The target, a CcdB family protein from Phenylobacterium: MRQFDVLQNPNSATRQYSPFVVVLQSHHLDPLDTIFLAPLVIDAQRQMSSLDISIEFEGRHLVLAIAEAAGVPRQGLGRALGSVVEHEEEIRRAFDPLMTGF

The starting design, a minibinder of 93 residues: MIERLISKFKKILKTLERNLEILKKKFENGEKFNLKEAKLFLKFYKGVGKWILMEIEKYKNYATEEEYKEMMNIYNEYIKAAKEFKEIIEKYQ

This is the structural model for those sequences.
């Protein structure tokens, strides 16, 4: 499991609105129990911000909602379905200032 | 426009509240948790809190008085939850 991997959303209650999640964890996190994930959401009417990134995945127009990232137990996660590494610069531009305090 | 921003802030708050509940349950049950990881999550939540306030100030002139109050209420609940998260981490240090 690598940073920027795309997984199926493990929460079946939200899967129809957020079909996928993206791994955001840094290489310095210990992944013993949890993986830091952000949802890829279906929301054509979403108010876009500096923490929302437009991503096409499997022919679908989705939004990576970085501000909704959370730690999720590793045990419930499936295999990588793909990657959004091509968006690395956009993702780091949004995520890194949150970790450094701007 | 403001309605959608409020909806986004509510989802962001709910995410923090779910993570806070997980941490609280581990603490109450005497379960071990990764302190280094929890500190990184807290750092992220503090950054998002600052971003929420910046976003509110960016759009305040487009909001009704009621909309602005609602956004500030969500921000205040977010900061309260982040403070509680921090307090639990401090009990383990």
């Amino acid at each position: 499991m690598r940073q920027f991997d795309v997984l199926q959303n493990p929460n079946s209650a939200t899967r129809q609105y957020s079909p996928f999640v993206v791994v955001l964890q840094s290489h310095h996190l210990d992944p013993l129990d949890t993986i830091f994930l952000a949802p890829l959401v279906i929301d054509a009417q979403r108010q876009m911000s500096s923490l929302d990134i437009s991503i096409e995945f499997e022919g679908r127009h989705l939004v990576l909602a970085i501000a909704e990232a959370a730690g999720v137990p590793r045990q419930g996660l499936g295999r990588a379905l793909g990657s959004v590494v091509e968006h690395e610069e956009e993702i780091r531009r949004a995520f890194d200032p949150l970790m450094t305090g701007f | 426009m403001i309605e959608r921003l409020i909806s986004k802030f509510k989802k962001i708050l709910k995410t923090l509240e779910r993570n806070l509940e997980i941490l609280k349950k581990k603490f109450e049950n005497g379960e071990k948790f990764n302190l280094k990881e929890a500190k990184l999550f807290l750092k992220f939540y503090k950054g998002v809190g600052k971003w929420i306030l910046m976003e509110i100030e960016k759009y305040k002139n487009y909001a009704t008085e009621e909309e602005y109050k609602e956004m500030m209420n969500i921000y205040n609940e977010y900061i309260k939850a982040a403070k509680e998260f921090k307090e639990i981490i401090e009990k383990y240090q």

The target site combines a hydrophobic patch (strand residue Phe36, loop residues Ile66, Ala67 and Ala69, and helix residues Phe95, Leu98 and Met99) with a polar region around Arg46, Gln47, Asp52 and Glu68. The binder's first helix faces mainly the polar region, and its second covers the patch. Every structure and every verdict on binding here comes from computation, with no experiment behind it. Each variant is built from the best design so far, the working design, and compared with it.

What happens when the starting design takes R4V/E37N/E55R? The combination is predicted to weaken binding greatly, and no reliable pose emerges. Binder Arg4 ordinarily hydrogen-bonds to the backbone of target Gln45, and binder Glu37 to target Thr34. Valine's side chain cannot make the first bond, asparagine may fall short of the second, and position 55 reverses charge, so the blame cannot be assigned.

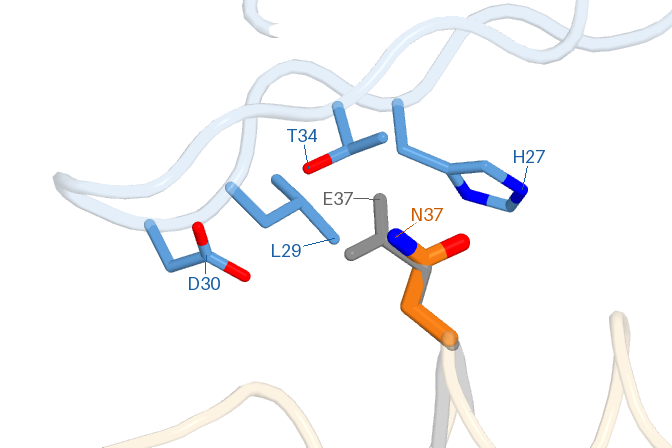
E37N near target His27, Asp30 and Thr34, with the old side chain gray, the new one orange and target residues blue. These views use one predicted model apiece and draw its polar contacts as dashes; some don't hold up in repeat predictions, and the text doesn't count them.

How does K43R, in the second helix, fare? It is expected to make little difference, so the working design keeps lysine. Both side chains rest against target Met99, which suggests that either long, positively charged residue serves. An added contact between binder Glu37 and target Asp33 brings no evident benefit.

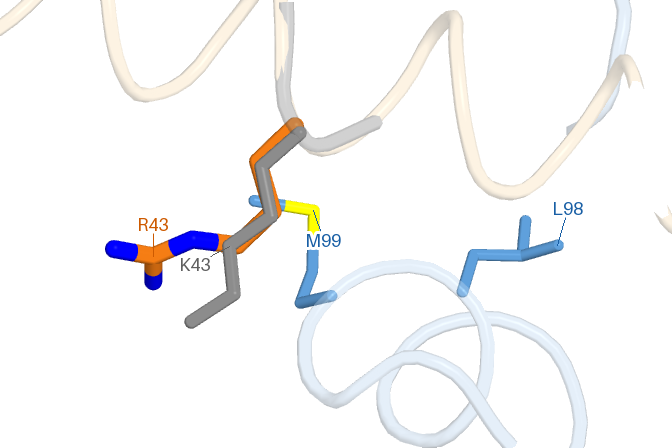
K43R beside target Leu98 and Met99.

What about E55S, farther along that helix? This replacement is expected to hurt. Binder Glu55 only grazes target Ser49, yet with serine the binder adopts a different pose, in which Ser55 hydrogen-bonds to target Thr34. The faint original contact does not explain the rearrangement.

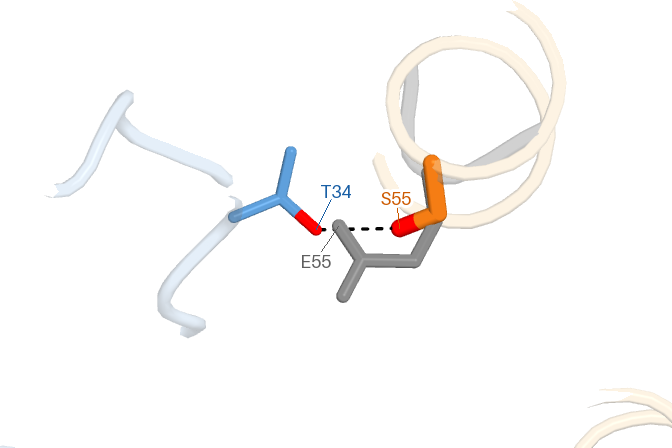
E55S with target Thr34, the old binder overlaid on the new pose.

Where does R4Q/E37I/F44N lead? Predicted binding weakens sharply, and the binder cannot be placed with confidence. Its Phe44 normally sits amid the target's hydrophobic patch, where a small, polar asparagine is probably a poor substitute. Isoleucine also removes the side chain that hydrogen-bonds to target Thr34, however, and this variant isolates none of its replacements.

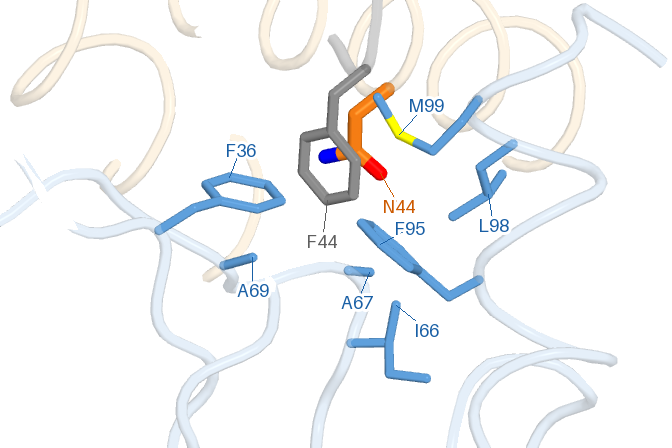
F44N among target Phe36, Ile66, Ala67, Ala69, Phe95, Leu98 and Met99.

Does L5I, in the first helix, change anything? It is predicted to strengthen binding, and Ile5 enters the working design. Leucine scarcely reaches target Gln47, whereas isoleucine packs against it. The two are the same size, so the gain plausibly comes from shape: isoleucine branches closer to the backbone.

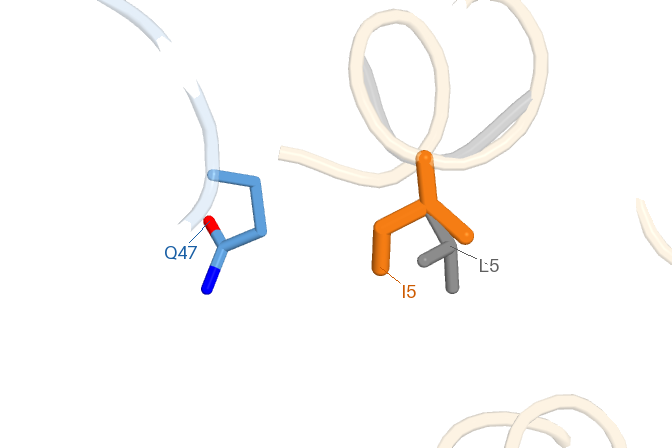
L5I next to target Gln47.

What does K11E/N19L/M54V do? It is expected to hurt badly, leaving no dependable pose. In the working design, Lys11 lies near target Arg46 but also against target Glu68, so glutamate could trade one repulsion for another. Leucine cannot reproduce the hydrogen bond from binder Asn19 to the backbone of target Gly71, while binder Met54 has only a light touch on target Phe102 to lose.

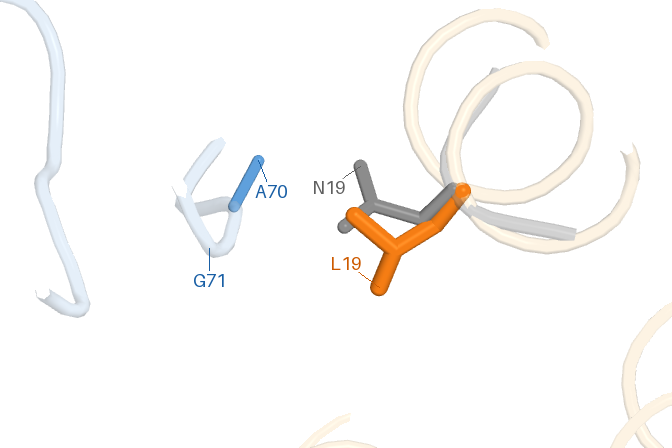
N19L near target Ala70 and Gly71, the variant overlaid on the earlier pose.

How does the second helix respond to E37S/F41W/E55G? Binding is predicted to become far weaker, with no trustworthy placement. Binder Phe41 lies against target Thr34, Phe36 and Gly71, where tryptophan would need more room. Serine shortens the reach of position 37, and glycine tends to destabilize helices, so any of these could contribute.

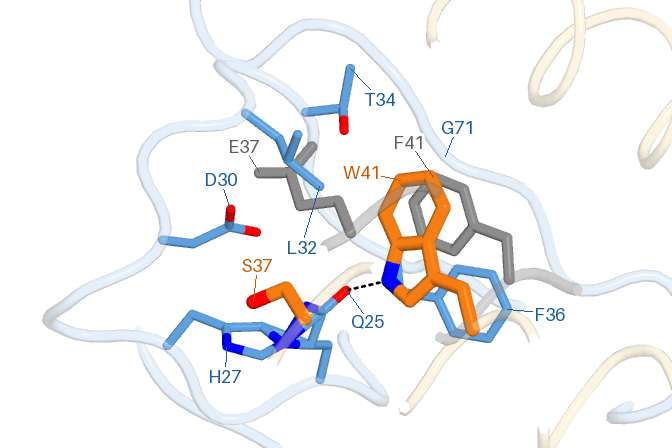
F41W and E37S with target His27, Leu32, Thr34, Phe36 and Gly71.

What follows from N19H/K43D/Y45M? This set is expected to hurt severely, and its pose is unresolved. Binder Asn19 and Lys43 hydrogen-bond to the target backbone at Gly71 and Met99, respectively. Histidine alters the geometry at the first, and aspartate cannot donate a hydrogen bond as lysine does. Binder Tyr45 only skims target Ala69 and Ala70, though it might support the binder's own fold.

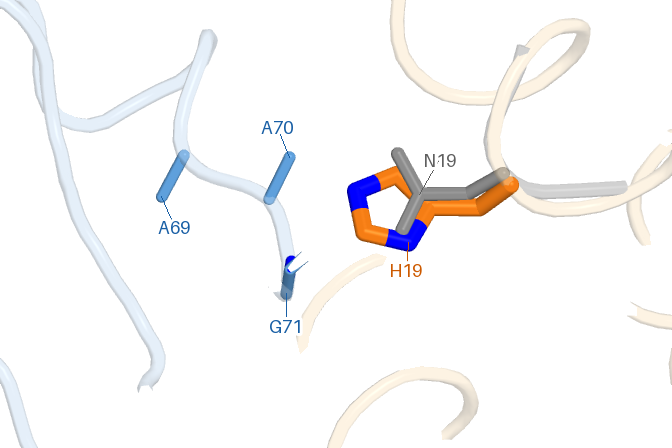
N19H near target Ala69, Ala70 and Gly71, the variant superimposed on the earlier pose.

And what of T15R/F41Y/G47L? It is predicted to weaken binding greatly, and no convincing complex forms. Each replacement adds bulk: at binder Thr15 against target Glu68, at binder Phe41 against target Phe36, and at binder Gly47 close to target Leu98 and Phe102. Crowding is a reasonable guess, but there is no pose to confirm it.

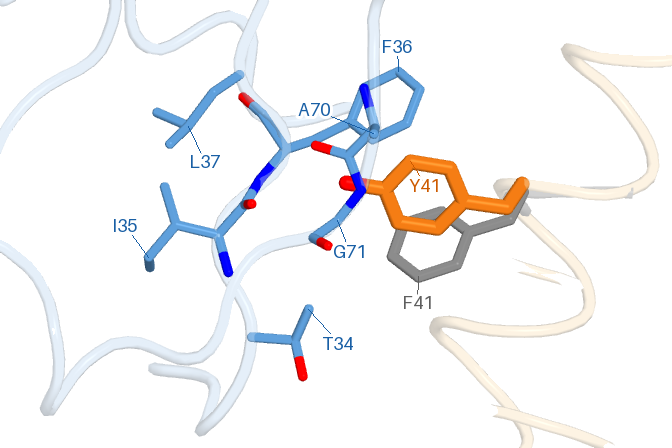
F41Y near target Thr34, Phe36 and Gly71, the variant overlaid on the earlier pose.

What is the effect of F41L/K43E/F44M/V48A? It is expected to hurt a great deal, with the binder's position left uncertain. Both binder rings that touch target Phe36 disappear, alanine offers target Ala67 and Leu98 less surface than valine, and the charge beside target Met99 reverses. Keeping positions 41, 44 and 48 nonpolar is apparently not enough in this combination.

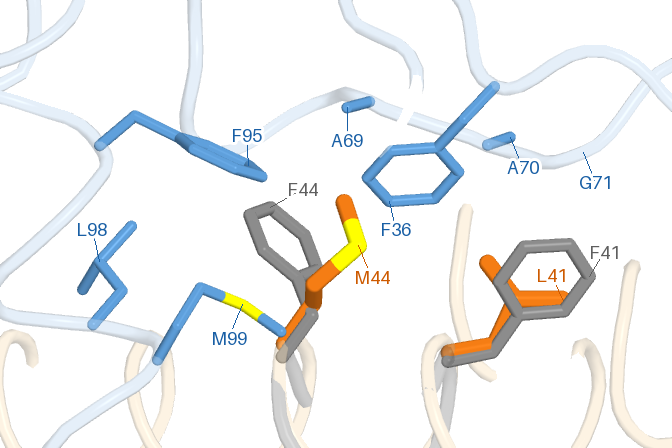
F44M and F41L near target Phe36, Phe95, Leu98 and Met99, the variant superimposed on the earlier pose.

How does the first helix take R4Q/K11R/T15V? The trio is expected to help, and all three join the working design. Binder Gln4 hydrogen-bonds to the backbone of target Gln47, where arginine engaged target Gln45. Binder Arg11 adds a salt bridge to target Glu68, though it remains near the like charge of target Arg46. Binder Val15 keeps threonine's contact with Glu68 and also reaches target Ala70. Meanwhile binder Lys8 gives up hydrogen bonds to target Gln47 and Ser49 and packs against Ser49 instead of Arg46. The credit belongs to the set.

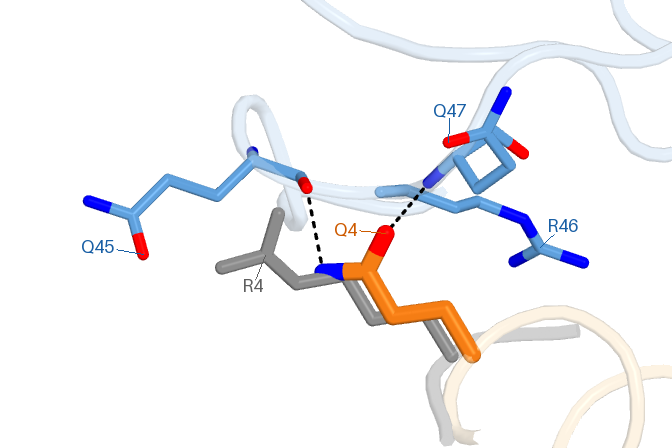
R4Q beside target Gln45, Arg46 and Gln47.

What comes of I12L/V48I/W51F? It is predicted to weaken binding. The new side chains largely preserve the old packing, with binder Leu12 and Ile48 still on target Ala67. Phenylalanine, however, lacks the ring NH of binder Trp51 and loses its hydrogen bond to target Ser50, and binder Arg11 stops packing against target Glu68. Either loss may matter.

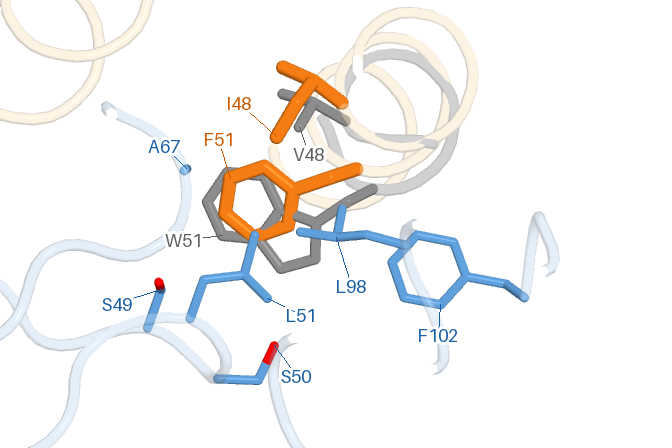
W51F and V48I with target Ser49, Ser50, Leu51, Ala67, Leu98 and Phe102.

Where does R11P/F41R/F44Y/K50Y leave the binder? It is expected to hurt heavily, and no credible pose remains. Proline removes the salt bridge to target Glu68 and may distort the first helix. Arginine and tyrosine would bring a charge and a hydroxyl to the nonpolar surface around target Phe36, while binder Lys50, which lies on target Phe102, also changes. Their separate effects are unknown.

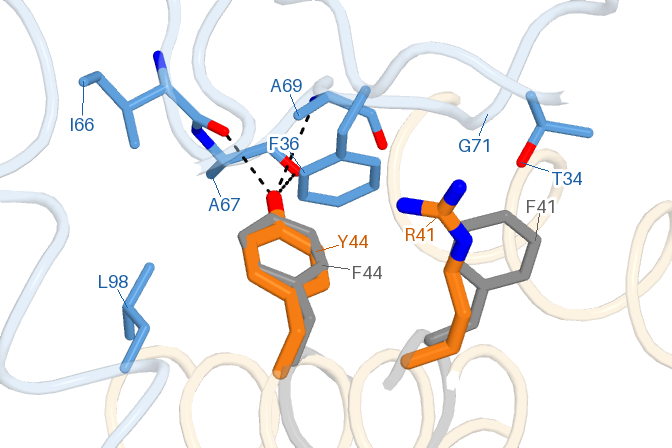
F44Y and F41R near target Thr34, Phe36, Ile66, Ala67 and Leu98.

How does I5Y/K8P/E37M/K43Q compare? Binding is predicted to weaken. Binder Pro8 touches target Gln47 but loses lysine's salt bridge to target Asp52. Binder Met37 meets target His27 in place of glutamate's hydrogen bonds to target Thr34. In the first helix, Tyr5 finds no lasting partner and Gln4 loses its bond to the target backbone. A new hydrogen bond from binder Gln43 to the backbone of target Met99 apparently fails to compensate.

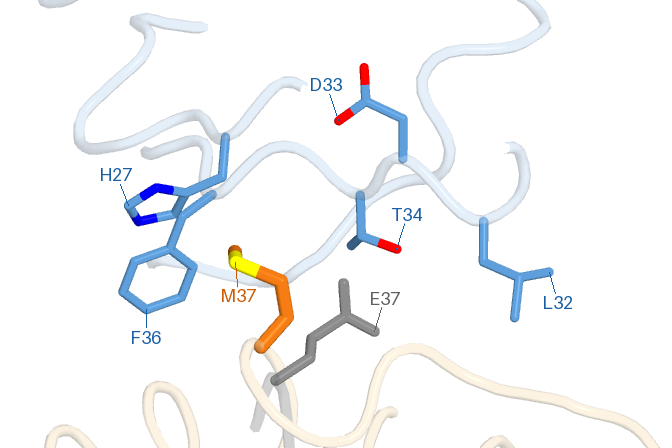
E37M among target His27, Leu32, Asp33, Thr34 and Phe36.

What happens with N34L/K36R/F41W/E55D? It is expected to hurt. Binder Arg36 gains a salt bridge to target Asp30, and binder Trp41 adds target Thr34 to phenylalanine's contacts. The binder's loop position 34 stays marginal, and Asp55 loses only faint contact with target Ser49 and Ser50. These contacts do not explain the decline.

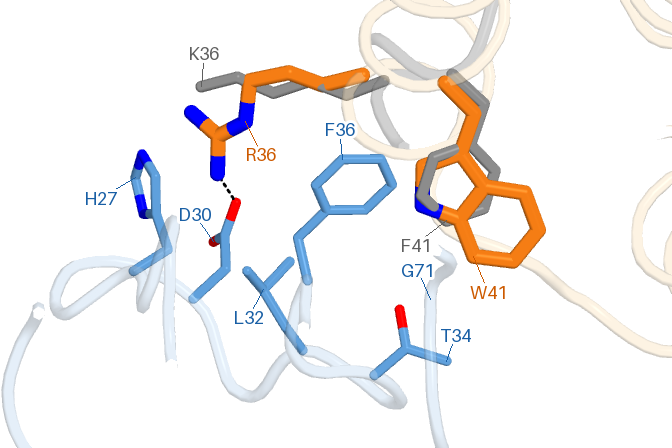
F41W and K36R with target Asp30, Thr34, Phe36 and Gly71.

What does F44H do on its own? It is predicted to weaken binding markedly. Histidine still touches target Phe36, Phe95 and Met99 and picks up Ile66, but loses Ala67, Ala69 and Leu98. New contacts elsewhere, such as binder Leu40 on target Gln25, do not offset this. The hydrophobic patch seems to suit phenylalanine much better than a smaller, more polar ring.

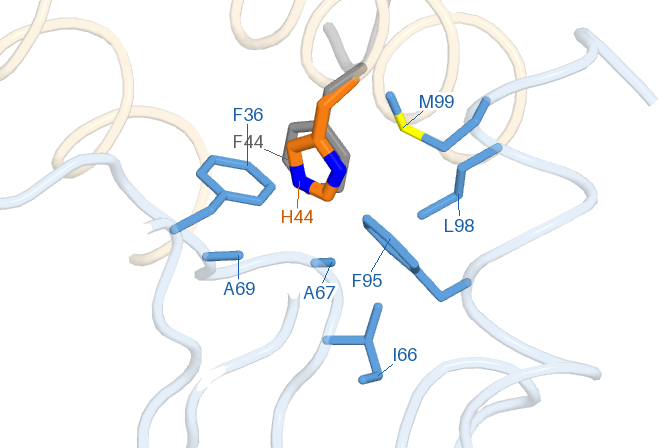
F44H among target Phe36, Ile66, Ala67, Ala69, Phe95, Leu98 and Met99.

And K8A on its own? It is expected to hurt greatly. Binder Lys8 lies against target Ser49 and forms a salt bridge with target Asp52, whereas alanine holds no consistent contact and the pose shifts. Lysine's reach and charge appear to be worth more than any repulsion from nearby target Arg46, which also fits the earlier Pro8 variant.

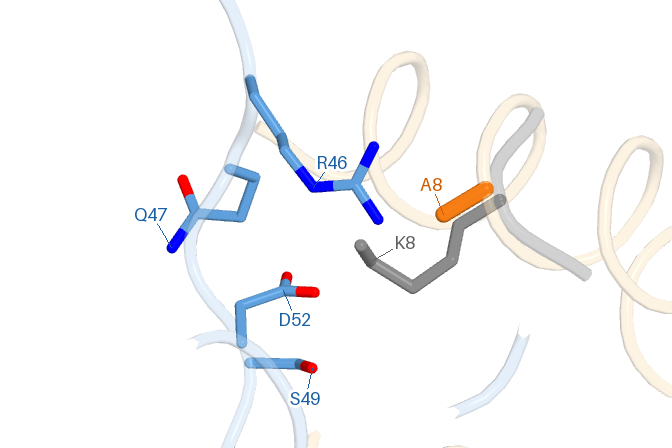
K8A near target Arg46, Gln47, Ser49 and Asp52.

How does M1H/Q4L/K43F turn out? Predicted binding is much weaker. Binder His1 retains little of methionine's contact with target Gln47, and binder Leu4 moves to target Gln45, giving up the hydrogen bond to the Gln47 backbone. Binder Phe43 leaves target Met99 and merely brushes target Leu98. Binder Lys8 and Arg11 gain hydrogen bonds to target Gln47 and Tyr17, respectively, but the losses presumably outweigh them.

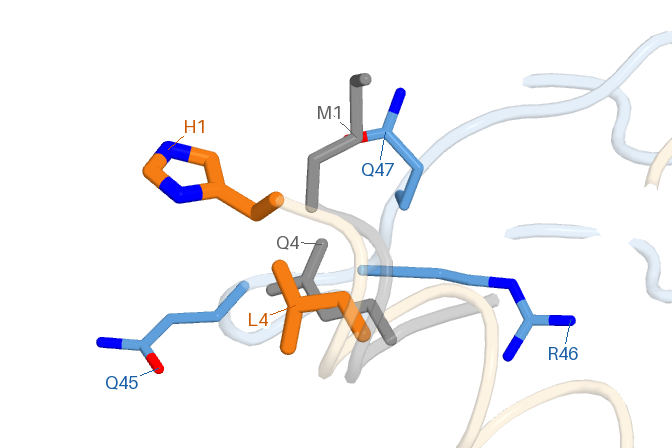
Q4L and M1H beside target Gln45, Arg46 and Gln47.

What results from I5Y/N19Q/E37A/F41A? The set is predicted to strengthen binding and is carried forward. Binder Tyr5 lies against target Gln47 and Ser49, where isoleucine by now only grazes Gln47, and binder Gln19 reaches target Ala70, where asparagine has no regular partner. Binder Ala37 still touches target Thr34, losing glutamate's hydrogen bonds but also its likely repulsion from target Asp33. Binder Ala41 keeps just a trace of the ring's contact with target Phe36. No single replacement can claim the gain, and since Tyr5 finds no partner in the Pro8 variant, its role probably depends on its neighbors.

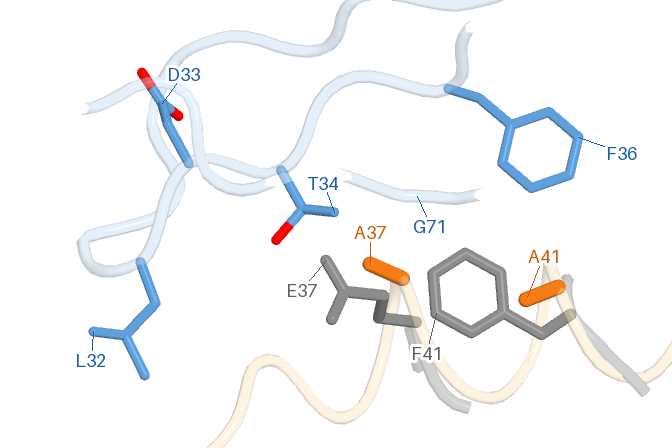
E37A and F41A with target Leu32, Asp33, Thr34, Phe36 and Gly71.

This variant is the best overall, with a confidently modelled interface and far stronger predicted binding than the start. It carries R4Q/L5Y/K11R/T15V/N19Q/E37A/F41A.

Its sequence: MIEQYISKFKRILKVLERQLEILKKKFENGEKFNLKAAKLALKFYKGVGKWILMEIEKYKNYATEEEYKEMMNIYNEYIKAAKEFKEIIEKYQ

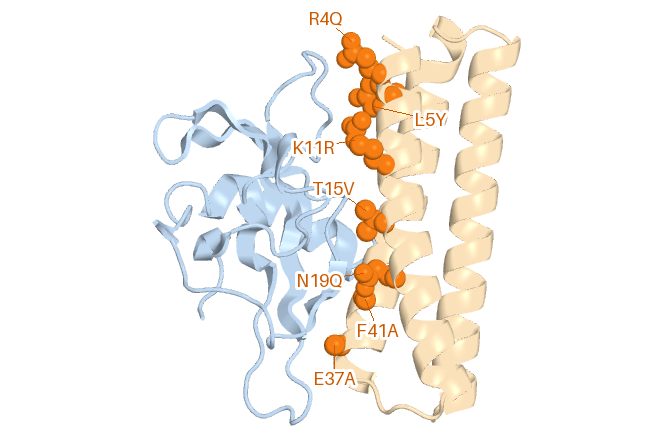
The final complex, with the target pale blue, the binder pale orange and side chains that differ from the start as orange spheres.

What, then, does this target want from a binder? The predictions most clearly favor phenylalanine at binder position 44, in the hydrophobic patch, and lysine at position 8, paired with target Asp52. A single replacement at either is enough for a large predicted loss.

Along the first helix, they favor a hydrogen-bonding glutamine at 4 and a side chain at 5 that packs against target Gln47, then arginine at 11 and valine at 15 against target Glu68, and glutamine at 19 reaching target Ala70. The favored design also keeps nonpolar Ile12 and Val48 on target Ala67, and Trp51 bonded to target Ser50. Apart from position 5, that evidence comes from grouped replacements. Lysine or arginine serves at 43 beside target Met99, while 37 and 41 can be as small as alanine, at least alongside Tyr5 and Gln19.

The predictions argue against a polar residue at binder position 44, a short uncharged one at 8, and serine at 55. More tentatively, they also disfavor proline in the first helix, an acidic residue at 43 and extra bulk at 41.